The target is FAD assembly factor SdhE from Rhodobacterales.

Target sequence: MTELHEHRIKRLKMRSMRRGIKEMDLILQHFAERQLDGMDDAGLGQYDAMLNENDHDLYQWVTGQVAPPEPYAALIAAIRNDLPGHHV

Starting binder sequence: YLRAFRRLYREMRRAARRGGSQAELDRIAKRAIALRQRMFDRGISYTAEEVRRYVRLLAIYRRYRRGEYNPAEDEDDQ

Here is the predicted structure of the unmutated complex.
């Protein structure tokens, strides 16, 4: 893997822990620490795009209050499957 | 399961707001995590409201452990 790949992962981890809702920084920091290192460029690109979404919308998708848009469905499902407490 | 998660959330919130001992908060968090793990092991899907209570409980706990807990943060949940 190139230096660019690892630099991108570092930046996405930083973005994951800087959320406007404290539940979202907990959820996304946990997911990022566990999963980003194993994702390919396509997956990281999708995650990067998801991080541009509104934190309130992200929260509703992750909790299951609202169905996620189709482009994010698999990613949101993965996040819900890796909520804190499964591997604490 | 919702009733149990709501009770655990309230216990955590109350303990954190009153400056409870770390051991007290650890015990509450362990009970919530065990409940979530039990549901996962049994293949039981949790509802959106159960997820909300669980994640909110853990967010309080994590920030308390870090010395970052601010009671005003919970007022925004209303």

All structures and effects here are computed rather than measured, with each outcome resting on a prediction model's score for the interface.

## Candidate 1: two arginines

What happens when R52L/R62M makes two charged residues on the binder's helix 3 hydrophobic?

Result: Computed binding goes down. In the starting design, which remains the parent sequence, R52 rests against target T63 and Q65, while R62 touches target L26 and hydrogen-bonds to target Q29. Methionine cannot replace that bond, but the candidate has no reliable modelled placement, and neither mutation can be blamed alone.

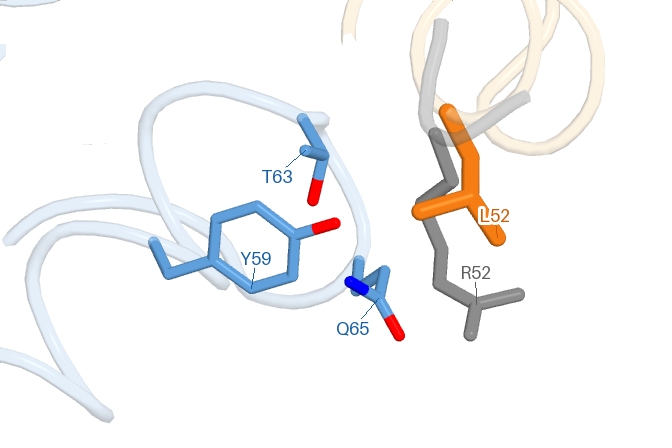
R52L is shown with the old side chain in gray, the new one in orange and target Y59, T63 and Q65 in blue. These views use one predicted model apiece and draw its polar contacts as dashes; a bond that most other predictions lack is treated as absent in the text.

## Candidate 2: size at 55

How does V55W, which puts a large aromatic ring on helix 3, fare?

Result: It is a far poorer predicted binder. The binder's V55 nestles against target E23 and I27, and with tryptophan the model finds no convincing complex. The site probably lacks room for the ring.

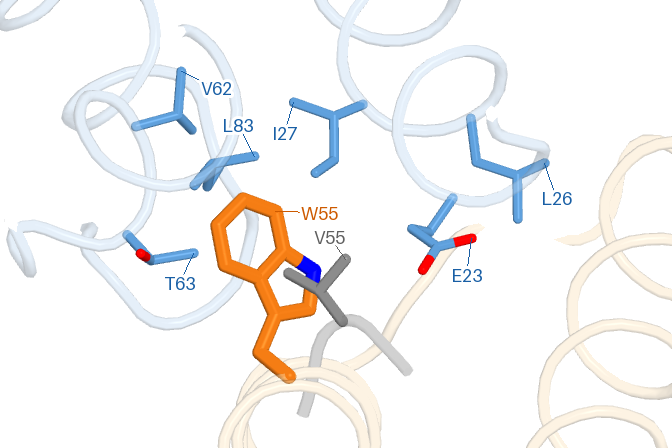
V55W is shown with target E23, L26, I27, V62, T63 and L83.

## Candidate 3: charge at 55

What about V55D, which keeps the size similar and adds a negative charge?

Result: The predicted effect is strongly negative. No dependable placement emerges, but aspartate would plausibly repel target E23 and offer little to the hydrophobic target I27.

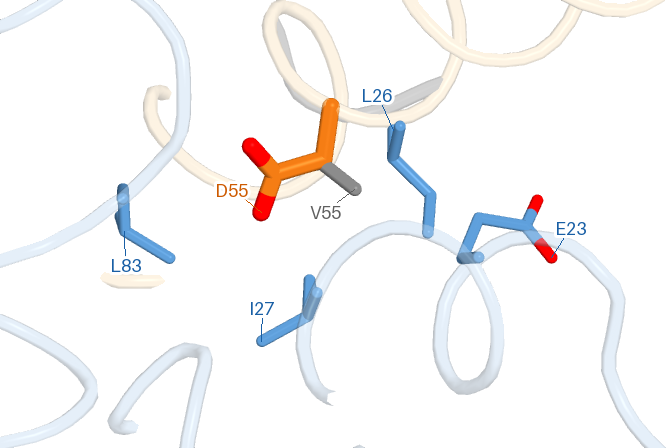
V55D is overlaid on the parent's pose, with target E23, L26, I27 and L83.

## Candidate 4: positions 37 and 51

Q37E/V51L adds an acid to helix 2 and lengthens a side chain on helix 3. Which way does the prediction move?

Result: Computed binding goes down sharply. The binder's Q37 only grazes target G85 and H86, whereas V51 sits against target T63. Leucine may crowd that contact, although the candidate's placement is uncertain and the acid could also contribute.

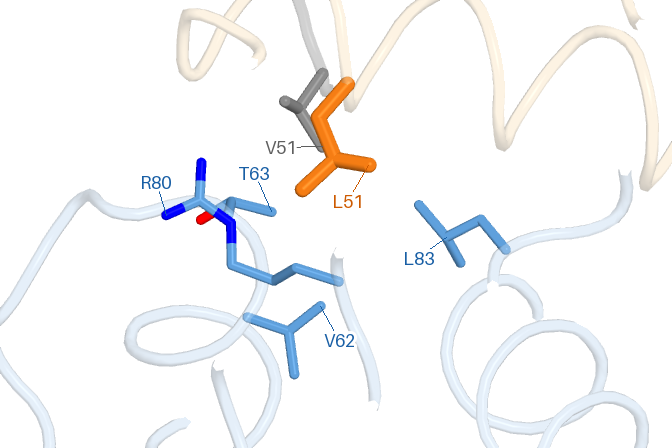
V51L appears beside target V62, T63, R80 and L83.

## Candidate 5: a pair of leucines

Suppose both arginines from the first candidate become leucine, in R52L/R62L. What follows?

Result: This candidate is inferior by the score and has no trustworthy docked structure. Like methionine, leucine at 62 cannot hydrogen-bond to target Q29. Both pairs include R52L, however, so the cost could lie at either position.

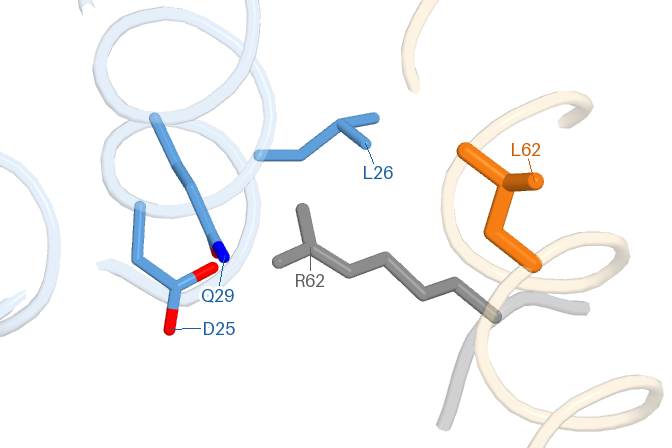
R62L is drawn with target D25, L26 and Q29.

## Candidate 6: the ring at 40

What does F40H, a smaller and more polar ring on helix 2, do?

Result: It gives a better predicted binder, which becomes the parent sequence. F40 leans on target H86, whereas H40 just brushes target N81. The binder's R36 also gives up its hydrogen bond and packing with target H86 and settles against target L83. The gain may come from this rearrangement more than from histidine's own contact.

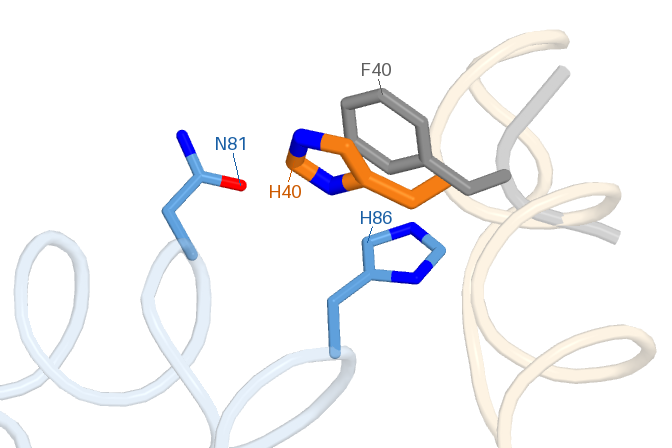
F40H is shown with target N81 and H86.

## Candidate 7: positions 36 and 40

R36G/H40F removes a side chain from helix 2 and restores the phenylalanine. How does it compare?

Result: It is far inferior by the score, and the model cannot place it reliably. Glycine cannot reproduce R36's packing against target L83 and tends to loosen helices. The reversion also undoes a favorable mutation, so both may contribute.

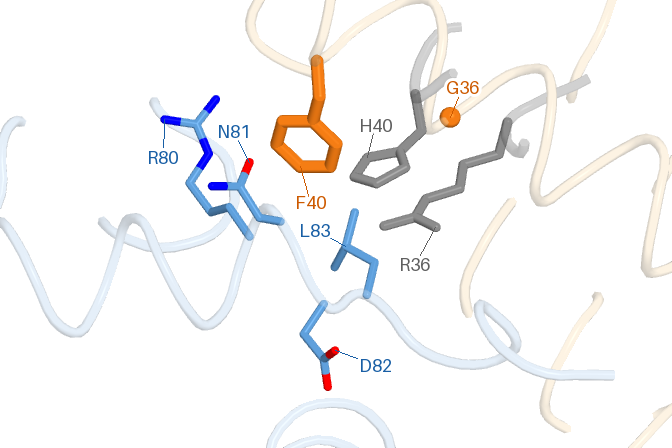
R36G/H40F appears with target R80, N81, D82 and L83.

## Candidate 8: positions 36 and 55

What if 36 stays polar and 55 stays hydrophobic, as in R36Q/V55L?

Result: Computed binding goes down steeply, leaving no credible arrangement to inspect. The parent's R36 meets target L83, and its V55 meets target E23 and I27. A tight fit around valine would agree with the tryptophan and aspartate results, though leucine's effect is not isolated.

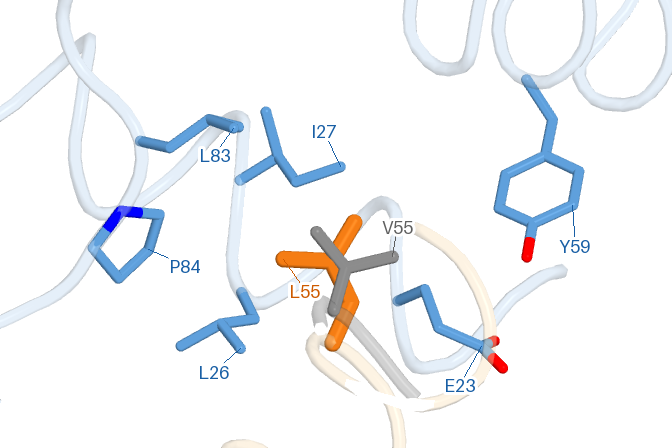
V55L is drawn among target E23, L26, I27, Y59, L83 and P84.

## Candidate 9: the connecting loop

Y46M/T47Y moves the tyrosine one place along the loop between helices 2 and 3. What is the effect?

Result: The predicted effect is positive, and both mutations join F40H in the parent sequence. Beforehand, Y46 and T47 only skim target R80 and T63, respectively. Afterward, M46 hydrogen-bonds through its backbone to target R80, while Y47 has no consistent partner. Since the bond uses backbone, loop positioning may explain the gain, but neither mutation can take sole credit.

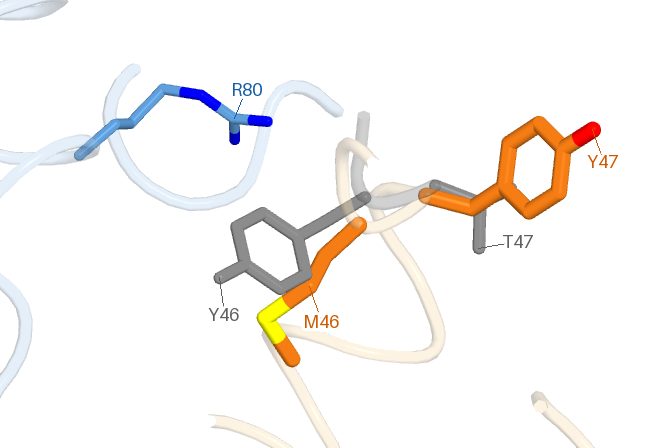
Y46M/T47Y is shown with target R80.

## Candidate 10: size at 51

Does trimming a helix 3 valine with V51A help or hurt?

Result: The candidate is a much poorer predicted binder. Alanine still touches target T63, as valine does, so the contacts alone do not explain the drop. Valine may simply fill the space more completely.

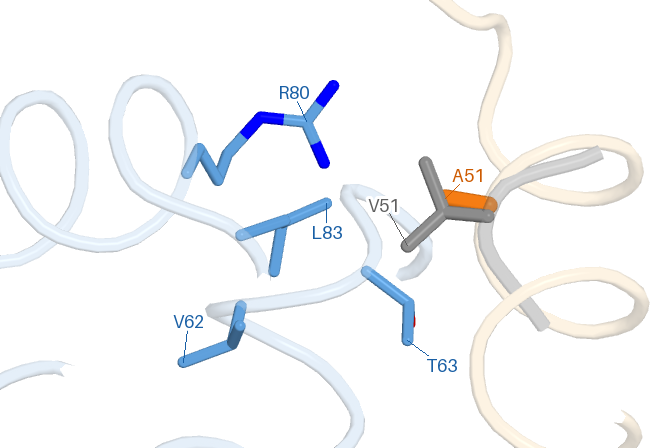
V51A appears with target V62, T63, R80 and L83.

## Candidate 11: an aromatic at 56

What comes of trading charge for a ring on helix 3 with R56F?

Result: Computed binding goes down a long way. The binder's R56 both lies against target E23 and forms a salt bridge with it. Phenylalanine keeps only the packing, which suggests that the charge pairing matters.

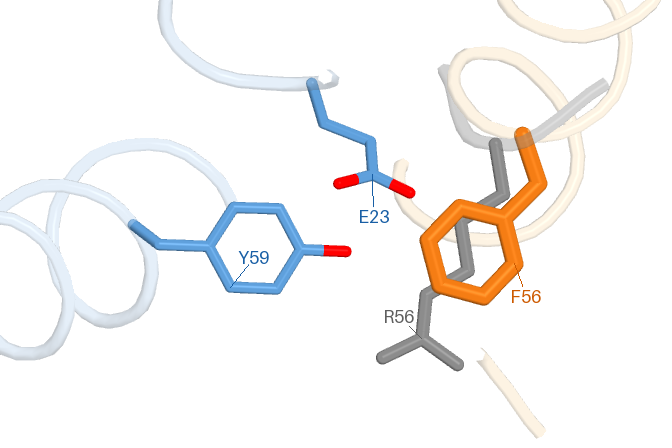
R56F is shown beside target E23 and Y59.

## Candidate 12: the ring at 54

How does Y54W, one aromatic for another on helix 3, turn out?

Result: The predicted effect is large and negative, with no well-defined complex. The binder's Y54 hydrogen-bonds to the backbone of target P84. Tryptophan can also donate a hydrogen bond, but its different shape probably puts the donor out of position.

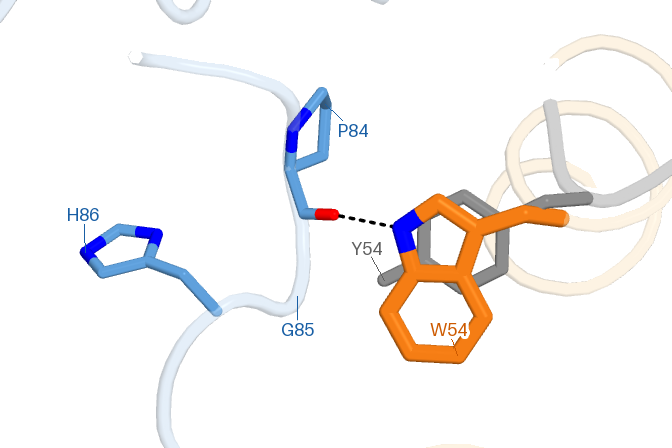
Y54W is drawn with target P84, G85 and H86.

## Candidate 13: histidine at 37

What does Q37H do at the edge of the interface on helix 2?

Result: It is inferior by the score. Q37 scarcely reaches target H86, while H37 lies against it. The contacts leave this loss unexplained, and they show that closer contact need not improve a prediction.

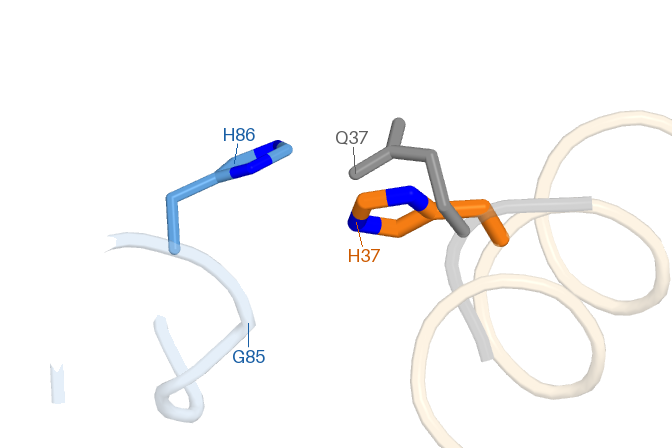
Q37H appears with target G85 and H86.

## Candidate 14: positions 46 and 59

M46D/A59L puts an acid in the loop and more bulk on helix 3. Where does it land?

Result: It is a far poorer predicted binder. D46 loses M46's backbone hydrogen bond and makes only glancing contact with target R80. L59 keeps alanine's contact with target K22 and adds target E23 and L26. The lost bond, crowding at 59, or both could be responsible.

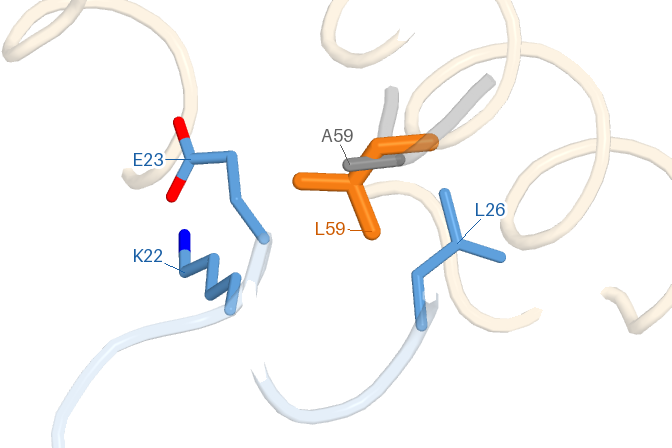
A59L is shown with target K22, E23 and L26.

## Candidate 15: histidine at 62

What happens when position 62 on helix 3 changes alone, in R62H?

Result: Computed binding goes down markedly. In the parent sequence, R62 forms a salt bridge with target D25, hydrogen-bonds to target Q29 and rests on target L26 and V88. Histidine retains only the L26 contact, probably because it is shorter and mostly uncharged.

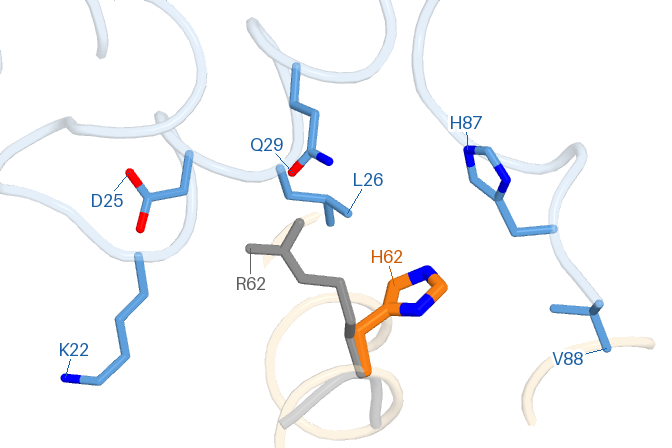
R62H is drawn with target K22, D25, L26, Q29, H87 and V88.

## Candidate 16: neighbors on helix 3

How does Y54I/V55L, with two branched hydrophobic residues side by side, compare?

Result: It is far inferior by the score, and its placement is unresolved. Isoleucine lacks the hydroxyl that links Y54 to the backbone of target P84. Leucine may also fit badly where V55 meets target E23, I27 and Y59, but the two effects cannot be separated.

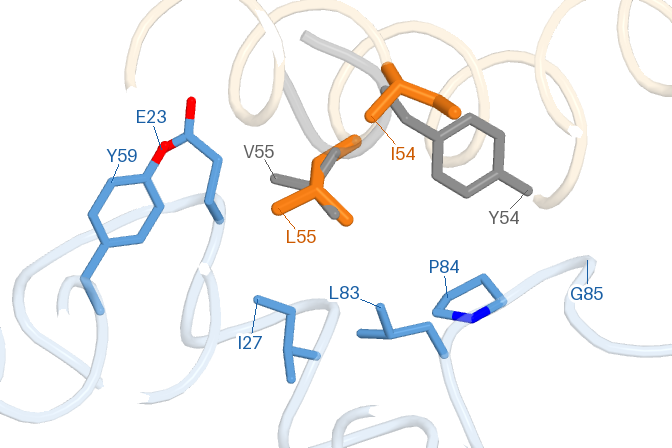
Y54I/V55L appears with target E23, I27, Y59, L83, P84 and G85.

## Candidate 17: redistributing bulk

What if one helix 3 residue grows while another shrinks, as in V51L/Y54A?

Result: The predicted effect is strongly negative, and no reliable complex is modelled. Alanine cannot make tyrosine's bond to target P84, and leucine may disturb valine's fit against target T63. Either could account for the loss.

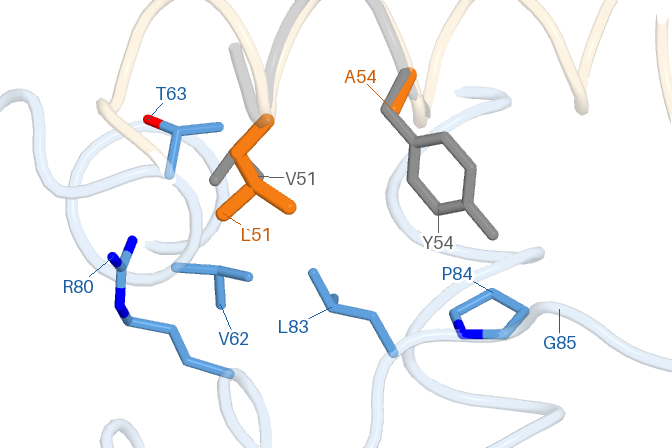
V51L/Y54A is overlaid on the parent's pose, with target V62, T63, R80, L83, P84 and G85.

## Candidate 18: size at 33

What follows from shortening a helix 2 side chain with I33A?

Result: This candidate is superior by the score, and the mutation is kept. I33 touches target G85, while A33 touches both target G85 and H86. The binder's K30 also gains contact with target H86, and its L58 with target L26. The smaller residue may let the two surfaces settle closer.

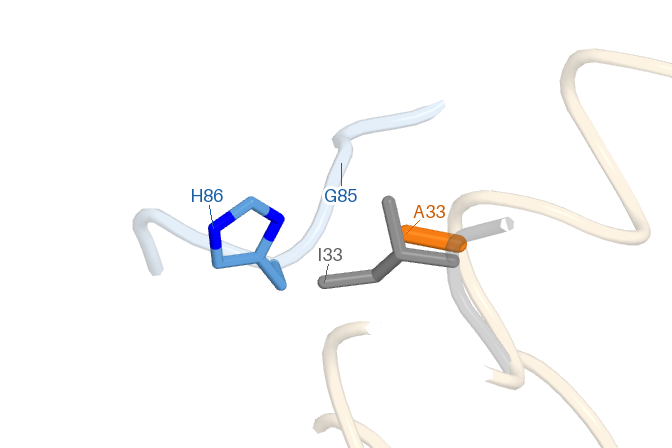
I33A is shown with target G85 and H86.

## What the target asks of a binder

The best design carries I33A/F40H/Y46M/T47Y and is a far better predicted binder than the start.

Final sequence: YLRAFRRLYREMRRAARRGGSQAELDRIAKRAAALRQRMHDRGISMYAEEVRRYVRLLAIYRRYRRGEYNPAEDEDDQ

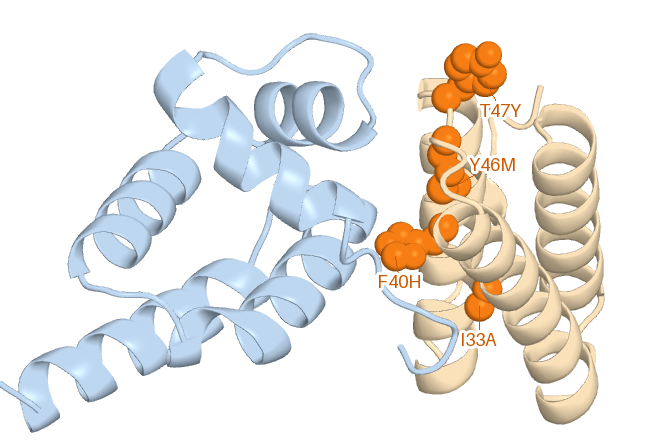
The whole final complex shows the target in pale blue, the binder in pale orange and the side chains that differ from the start as orange spheres.

The predictions favor an interface built around the binder's helix 3. It presents compact valines at 51, against target T63, and at 55, against target E23 and I27. Around them, tyrosine at 54 bonds to the backbone of target P84, arginine at 56 pairs with target E23, and arginine at 62 reaches target L26, Q29 and V88.

Along the target's C-terminal stretch, the predictions favor a small alanine at binder position 33 and histidine at 40. In the final model, both H40 and the retained R36 hydrogen-bond to target N81. The preferred loop carries M46 and Y47, with a backbone bond to target R80.

The predictions argue against a large ring or an acid at 55, alanine at 51, tryptophan at 54, histidine at 37, and loss of the arginines at 56 or 62. Leucine at 51, 52, 55 or 59, aspartate at 46 and replacements for R36 also warrant caution, though they appear only in paired mutations.